Substitutions in a nanobody designed against an XRE family transcriptional regulator

Target, an XRE family transcriptional regulator: MQKLTKKQKLRKQELKPKTKLRKERKKHELTTVFMADLIGLKDRRQYEQKESGKAPFHDYEISIISNYFHKTESELFF

Starting nanobody (VHH), numbered sequentially rather than by an antibody scheme: QVQLQESGGGSVQPGGSLTLSCAASGYTESITVMGWFRQAPGKENEGVAAITWRGGVTTYADSVKGRFTISRDNAKDTVYLRMNSLKPEDTAIYYCASITLDRRRRSANFYWGQGTQVTVSS

Here is the predicted structure of the unmutated complex.
Amino acid sequence: MQKLTKKQKLRKQELKPKTKLRKERKKHELTTVFMADLIGLKDRRQYEQKESGKAPFHDYEISIISNYFHKTESELFF
Amino acid sequence: QVQLQESGGGSVQPGGSLTLSCAASGYTESITVMGWFRQAPGKENEGVAAITWRGGVTTYADSVKGRFTISRDNAKDTVYLRMNSLKPEDTAIYYCASITLDRRRRSANFYWGQGTQVTVSS
């Protein structure tokens, strides 16, 4: 059985919908406009693309979000 | 580096009001969000309210909606938390927090104040 490299594992996670993140965001009643501002994106559409799995989160964006919600990357993005 | 200085904590009776202040100093132009967290004895940190630097978008914990208001004075790089209709369960240490973003280095920094005590008791 082949094991994924760290890079391949991260790519797989980057390209799928972030269902746990979406649930956490909605639990806190945060808009995608708020999330875009939080991680420094130009508009809510860029955030929506990342949350839906159509674009990857950069490592620092993941760090901001994980710290904001006080949850691990695994709890939100994997 | 950003420094955060909190003030305005104290003791009040149920139904009372307090306003917390948090002044940011240093390189504040990189701030993306400022807000307040609180920690009651024996409980985990809870986000209370936050406001974004761009757009002024606010968010509140369910437990404080309608009672607390976060605002910002752009000229002073200061955020305020106006707390009305205080309840015993609002008793906690309230921490100011800020997030800064360095887009060139793709890095973020998180800063916390020392905390200010709010006590609501009859």
């Amino acid at each position: 059985m082949q094991k994924l490299t760290k890079k391949q594992k991260l790519r797989k996670q980057e390209l799928k919908p972030k269902t746990k993140l979406r649930k956490e965001r909605k639990k806190h009643e945060l808009t995608t406009v708020f999330m875009a501002d939080l991680i420094g994106l130009k508009d809510r559409r860029q955030y929506e693309q990342k949350e839906s799995g159509k674009a990857p989160f950069h490592d620092y964006e993941i760090s901001i979000i994980s710290n904001y919600f006080h949850k691990t990357e695994s709890e939100l993005f994997f | 580096q950003v420094q955060l200085q909190e003030s305005g904590g104290g003791s009040v009776q149920p139904g009372g009001s307090l306003t917390l202040s948090c002044a940011a100093s240093g390189y504040t132009e990189s701030i993306t969000v400022m807000g307040w967290f609180r920690q009651a004895p024996g409980k985990e940190n809870e986000g209370v309210a936050a406001i974004t630097w761009r757009g002024g978008v606010t968010t509140y914990a369910d437990s404080v909606k309608g009672r607390f208001t976060i605002s910002r004075d752009n000229a002073k790089d200061t955020v305020y938390l106006r707390m009305n209709s205080l309840k015993p369960e609002d008793t906690a240490i309230y921490y100011c927090a800020s997030i800064t973003l360095d887009r060139r280095r793709r890095s973020a920094n998180f800063y916390w104040g020392q905390g200010t005590q709010v006590t609501v008791s009859s």

All structures and binding effects described here were predicted by computation, not measured in the laboratory.

Trial 1. The substitution A108I, in CDR3 of the binder, was predicted to be harmful relative to the starting design. Isoleucine added a bulky, branched side chain where there had been only a methyl group. Neither design could be placed reliably on the target, so contacts could not explain the result. The starting design remained the template, the best design so far and the basis for the next trial.

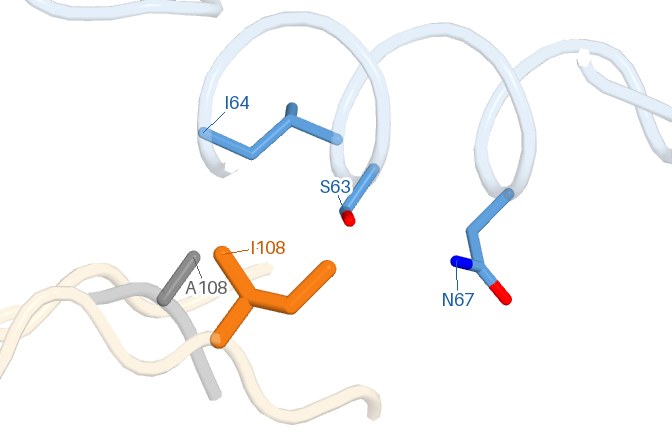
Binder substitution A108I, with the old side chain in gray, the new one in orange and target residues S63, I64 and N67 in blue. The close-ups each come from a single predicted structure, whose polar contacts are dashed; some don't hold up in repeat predictions, and the text doesn't count them.

Trial 2. Together, L101S and R106K in CDR3 left predicted affinity about the same. The first exchanged a hydrophobic side chain for a small polar one, and the second conserved a positive charge. The binding mode was still uncertain, and neither substitution was kept.

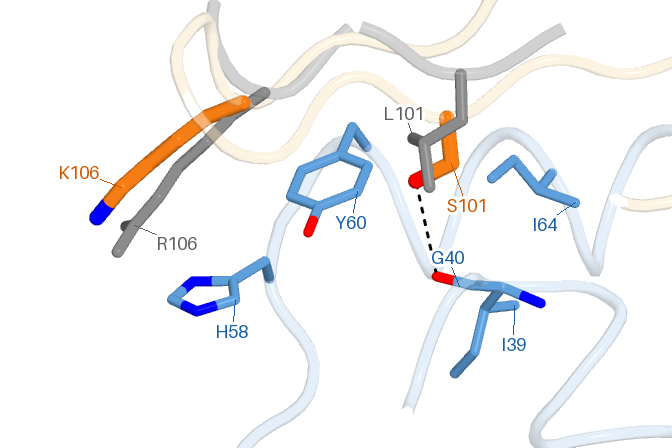
L101S and R106K with target residues I39, G40, H58, Y60 and I64.

Trial 3. F110H in CDR3 was predicted to be harmless but brought no gain. Histidine retained an aromatic ring while adding polarity. No dependable interface emerged, and the template was unchanged.

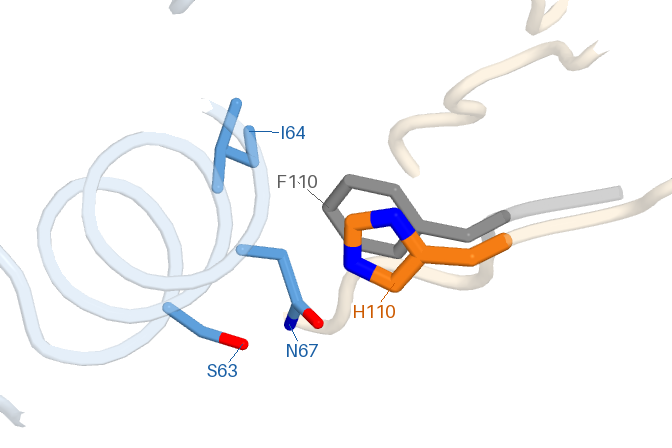
F110H with target residues S63, I64 and N67.

Trial 4. On its own, R106K had an essentially neutral predicted effect. Swapping one long cationic side chain for another left the binder's placement unresolved, and lysine was not adopted. Comparison with trial 2 suggested that L101S had also mattered little in this background.

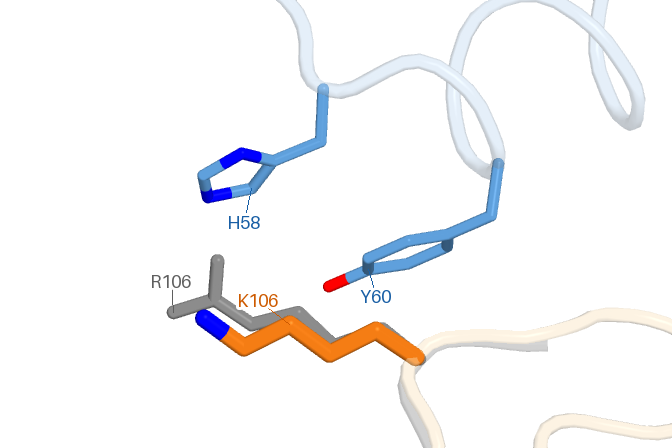
R106K with target residues H58 and Y60.

Trial 5. Predicted affinity fell when R106I was combined with A108L. Both made CDR3 more hydrophobic, but there were no trustworthy contacts to interpret. The result echoed the enlargement of A108 in trial 1, although R106I could also have contributed. Both were discarded.

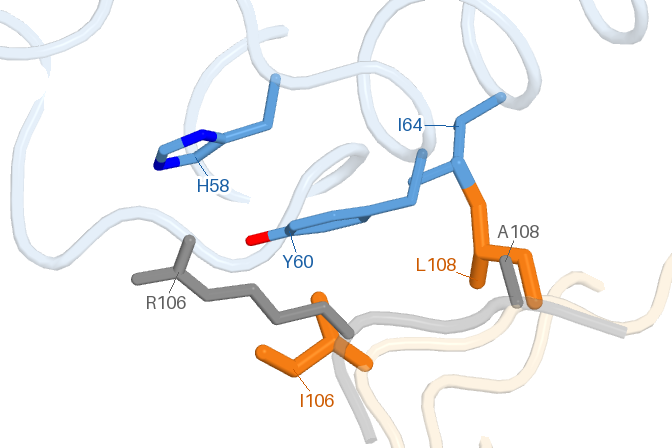
R106I and A108L with target residues H58, Y60 and I64.

Trial 6. With R106M, predicted affinity rose. The binder took up a well-defined position for the first time, with its M106 lying against target H58 and Y60. Methionine is flexible and uncharged, and may have fitted these rings better than arginine or lysine in this background. The variant became the template.

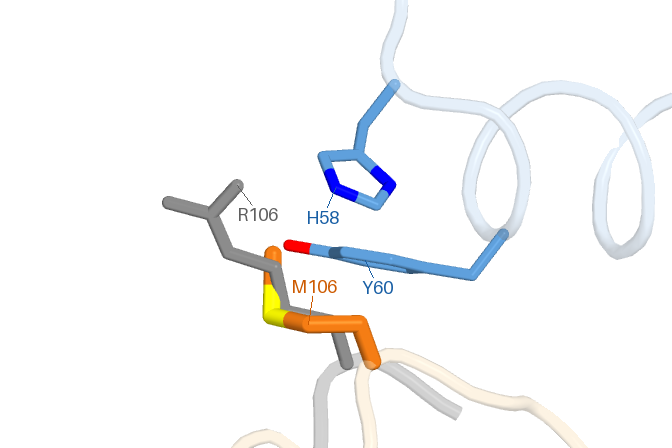
R106M with target residues H58 and Y60.

Trial 7. The predicted effect of L101N was negative. Binder L101 had rested against target Y60, whereas the asparagine variant could not be positioned reliably. A polar amide was probably a poor replacement for leucine beside the aromatic ring. Serine may have been tolerated in trial 2 because there was then no defined interface to lose. L101 was retained.

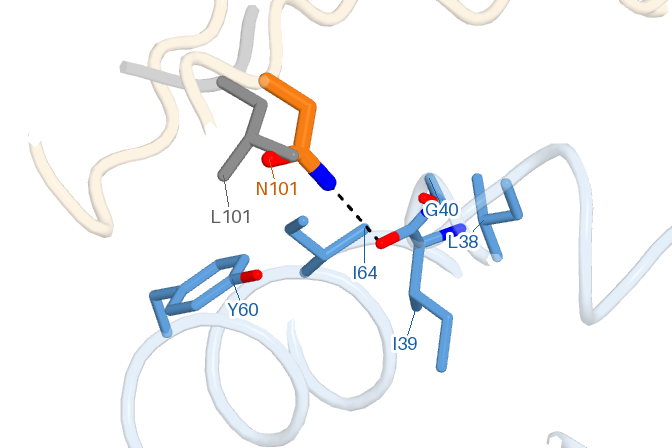
L101N with target residues L38, I39, G40, Y60 and I64.

Trial 8. Pairing I99F with F110L in CDR3 produced a large increase in predicted affinity. Binder I99 had touched target I64, while the larger F99 reached L38, N67 and Y68. At binder position 110, leucine kept the contact with target N67 but gave up I64, and binder T32 gained a contact with target L38. The new ring plausibly bridged the helical segments carrying target L38 and Y68, but the contributions of the two substitutions were not separated. Both entered the template.

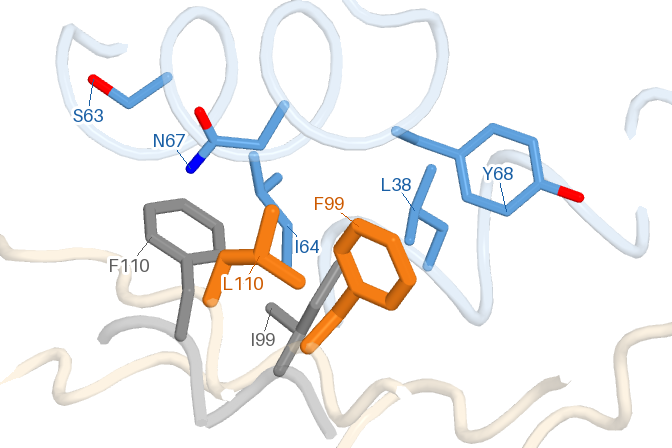
I99F and F110L with target residues L38, S63, I64, N67 and Y68.

Trial 9. T32L in CDR1, together with the reversion F99I, was predicted to be harmless, with no clear benefit. Binder T32 had contacted target L38 and hydrogen-bonded to its backbone; leucine, lacking a hydroxyl, met target I64 instead. Binder I99 still touched target N67 and Y68, but not L38. Elsewhere, binder V33 traded target F34 for Y68, binder T52 and R54 gained packing with target L38 and G40, respectively, and binder R54 and R103 lost hydrogen bonds to the target backbone. New packing may have offset the lost bonds, and phenylalanine appeared dispensable in this combination. The template stayed as it was.

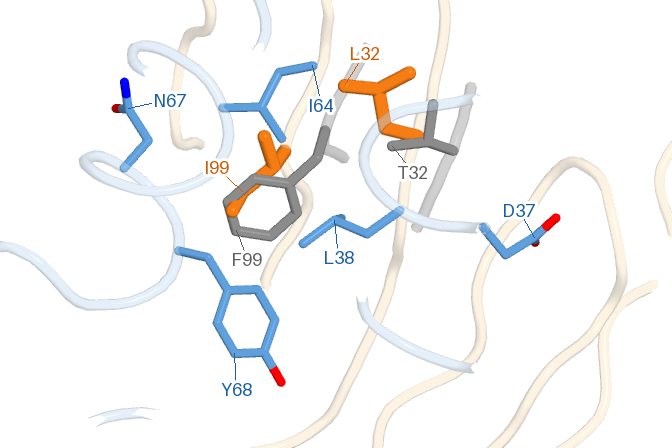
F99I and T32L with target residues D37, L38, I64, N67 and Y68.

Trial 10. R54E and T59F, both in CDR2, caused predicted affinity to fall steeply. In the template, binder R54 had hydrogen-bonded to the backbone of target K42, and binder T59 had lain against target L30 and F34. The variant had no reliable binding mode. Glutamate could not donate the same hydrogen bond and may have been repelled by target D37, while phenylalanine may have been too large. Neither was kept.

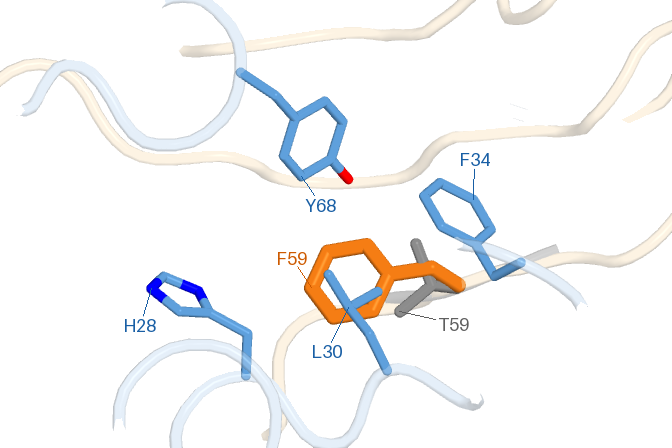
T59F with target residues H28, L30, F34 and Y68.

Trial 11. The combination of V57M in CDR2 and F99L was predicted to be very harmful. Binder V57 had contacted target F34, and binder F99 had spanned target L38, N67 and Y68, but the variant's placement was uncertain. Both replacements were hydrophobic, so size or shape probably mattered. Either could have been responsible, and the template was retained.

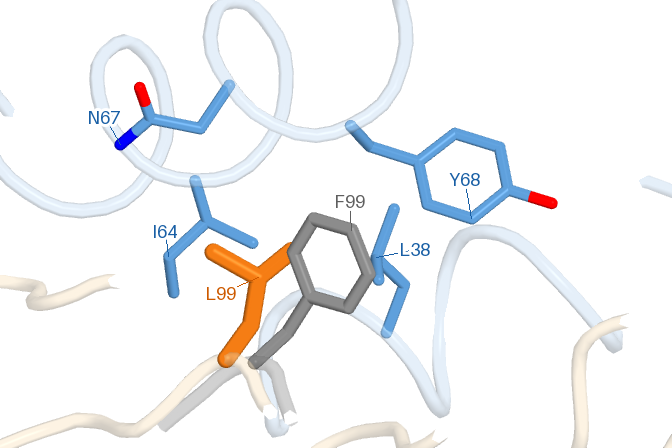
F99L with target residues L38, I64, N67 and Y68.

Trial 12. For V33F in CDR1 with A50I in CDR2, the predicted effect was strongly negative. Both original binder residues had sat against target F34, with V33 also touching target L38. Enlarging them together left no well-defined complex, possibly because the space around F34 became overfilled. The pair was rejected.

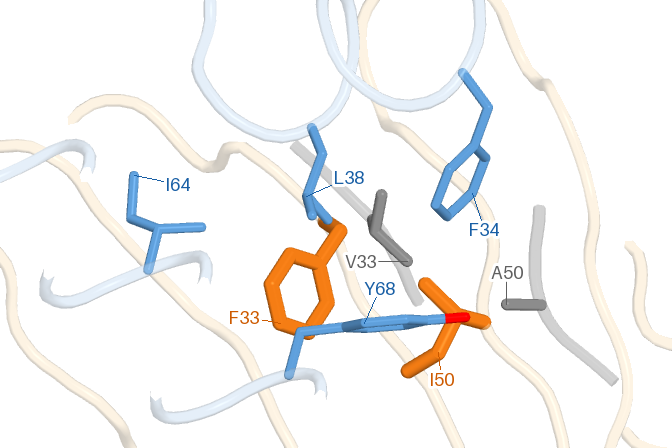
V33F and A50I with target residues F34, L38, I64 and Y68.

Trial 13. The reversion M106R, made alongside L110Q, was predicted to be helpful. Arginine lay against target Y60, as methionine had, while glutamine preserved the packing with target N67 and added a hydrogen bond to it. Binder V33 gained contact with target Y68, binder L101 reached target E61, and binder R103 formed a hydrogen bond to the backbone of target I39, although binder F99 lost target L38. Matching the glutamine amide to that of N67 was a plausible source of the gain, but it was not tested alone. Methionine was evidently not required in this background. Both substitutions were carried into the template.

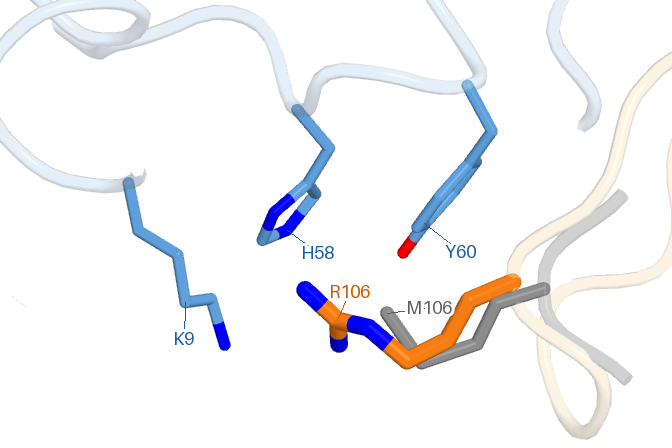
M106R with target residues K9, H58 and Y60.

Trial 14. Predicted affinity decreased sharply with V57R and L101A. Binder R57 formed a salt bridge with target D37 and touched target V33, but abandoned valine's contact with target F34. Binder L101 had reached target I39, Y60, E61 and I64, of which alanine kept only I39. Among other changes, binder G55 lost its backbone hydrogen bond to target D37, and binder R103 came close to the like-charged target K50. The new salt bridge apparently could not make up for these changes, and the variant was dropped.

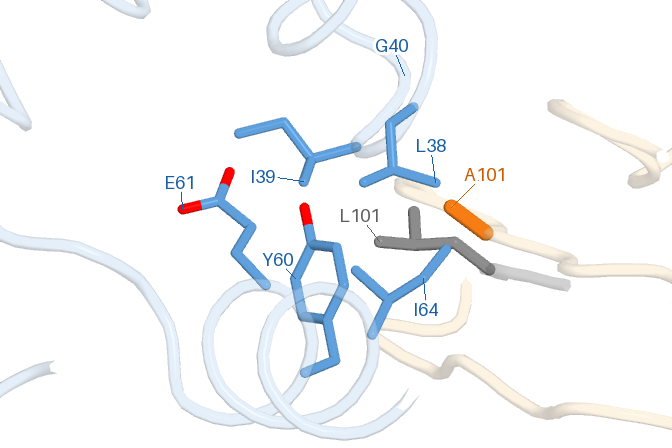
L101A with target residues L38, I39, G40, Y60, E61 and I64.

Trial 15. T32I and V57F together had a large negative predicted effect, and the binder could no longer be placed with confidence. Isoleucine removed the hydroxyl of binder T32, the residue that had hydrogen-bonded to the backbone of target L38. Phenylalanine introduced a bulky ring where binder V57 had met target F34. Lost bonding, crowding or both could have accounted for the result, and the template was left unchanged.

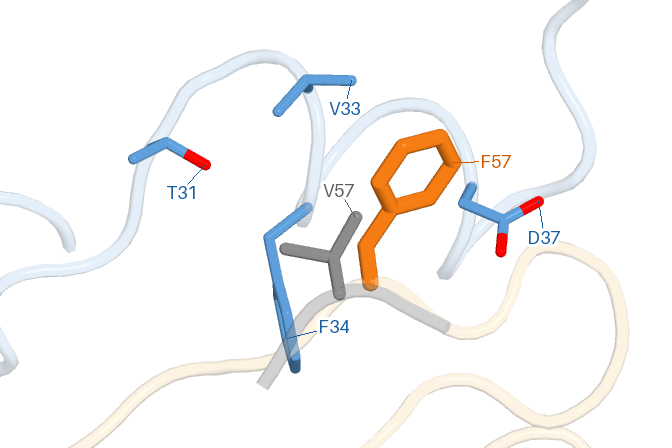
V57F with target residues T31, V33, F34 and D37.

Trial 16. With T52K in CDR2 and A108W in CDR3, predicted affinity fell greatly. Binder T52 had touched target F34 and D37 and hydrogen-bonded to D37; lysine kept both contacts, formed a salt bridge with D37 and also reached target L38. Tryptophan met the same target residues as alanine: Y60, S63 and I64. However, the binder shifted, bringing its V57 and T59 to target Y68, while its T32 lost packing with target L38 and its V33 lost both target F34 and L38. The larger side chains may have displaced the binder from a closer fit. Neither was kept.

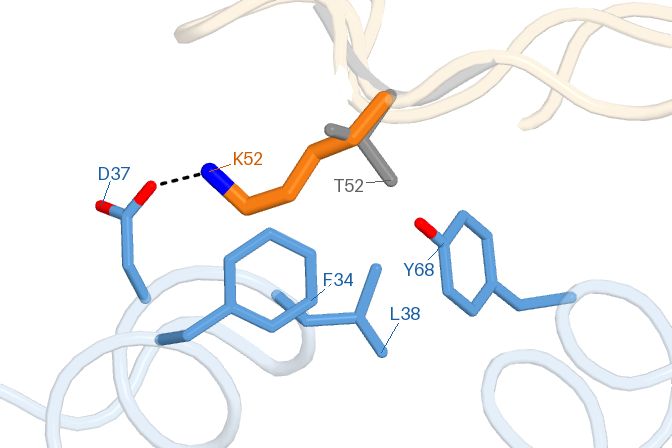
T52K, with the old binder superimposed on the new pose, and target residues F34, D37, L38 and Y68.

The best design overall was the one from trial 13: QVQLQESGGGSVQPGGSLTLSCAASGYTESITVMGWFRQAPGKENEGVAAITWRGGVTTYADSVKGRFTISRDNAKDTVYLRMNSLKPEDTAIYYCASFTLDRRRRSANQYWGQGTQVTVSS

It differed from the start only by I99F and F110Q, since position 106 had returned to arginine. Its predicted affinity was far higher, and its interface was modelled with confidence.

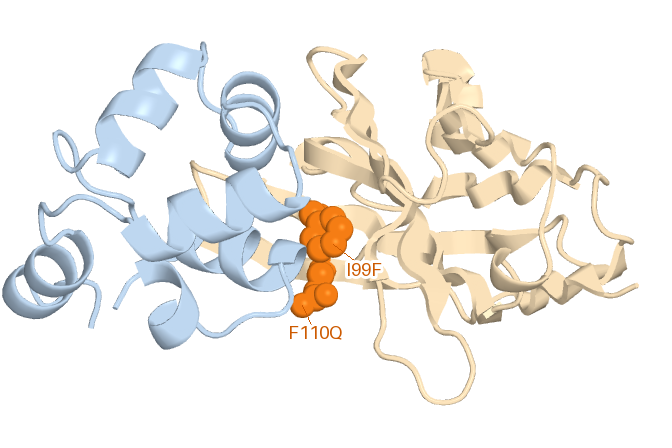
The whole final complex, with the target in pale blue, the binder in pale orange and the side chains that differ from the start as orange spheres.

Overall, the predictions favored compact binder side chains around the hydrophobic target residues F34 and L38. Binder V33, A50, T52, V57 and T59 surrounded F34, and binder T32 both touched L38 and hydrogen-bonded to its backbone. Beside this patch, target D37 took hydrogen bonds from binder T52 and the G55 backbone, and a salt bridge from binder R54.

Along the target helix from Y60 to Y68, the predictions favored a mixture of hydrophobic and polar CDR3 residues. Binder F99 covered target I64, N67 and Y68, although isoleucine served comparably alongside T32L. Leucine at binder position 101 and a small alanine at 108 fitted against target Y60 and I64. Binder R103 formed a salt bridge with target E61, binder Q110 supplied an amide partner for target N67, and either arginine or methionine at binder position 106 could lie against target Y60, depending on the background.

The predictions argued against enlarging binder A108 and, once an interface had formed, against making binder L101 small or polar. They also disfavored added bulk at binder positions 33, 50, 52, 57 and 59 and charge reversal at 54, though that evidence came only from paired substitutions. Preserving the close fit around target F34 and L38 was favored over gaining another salt bridge to target D37.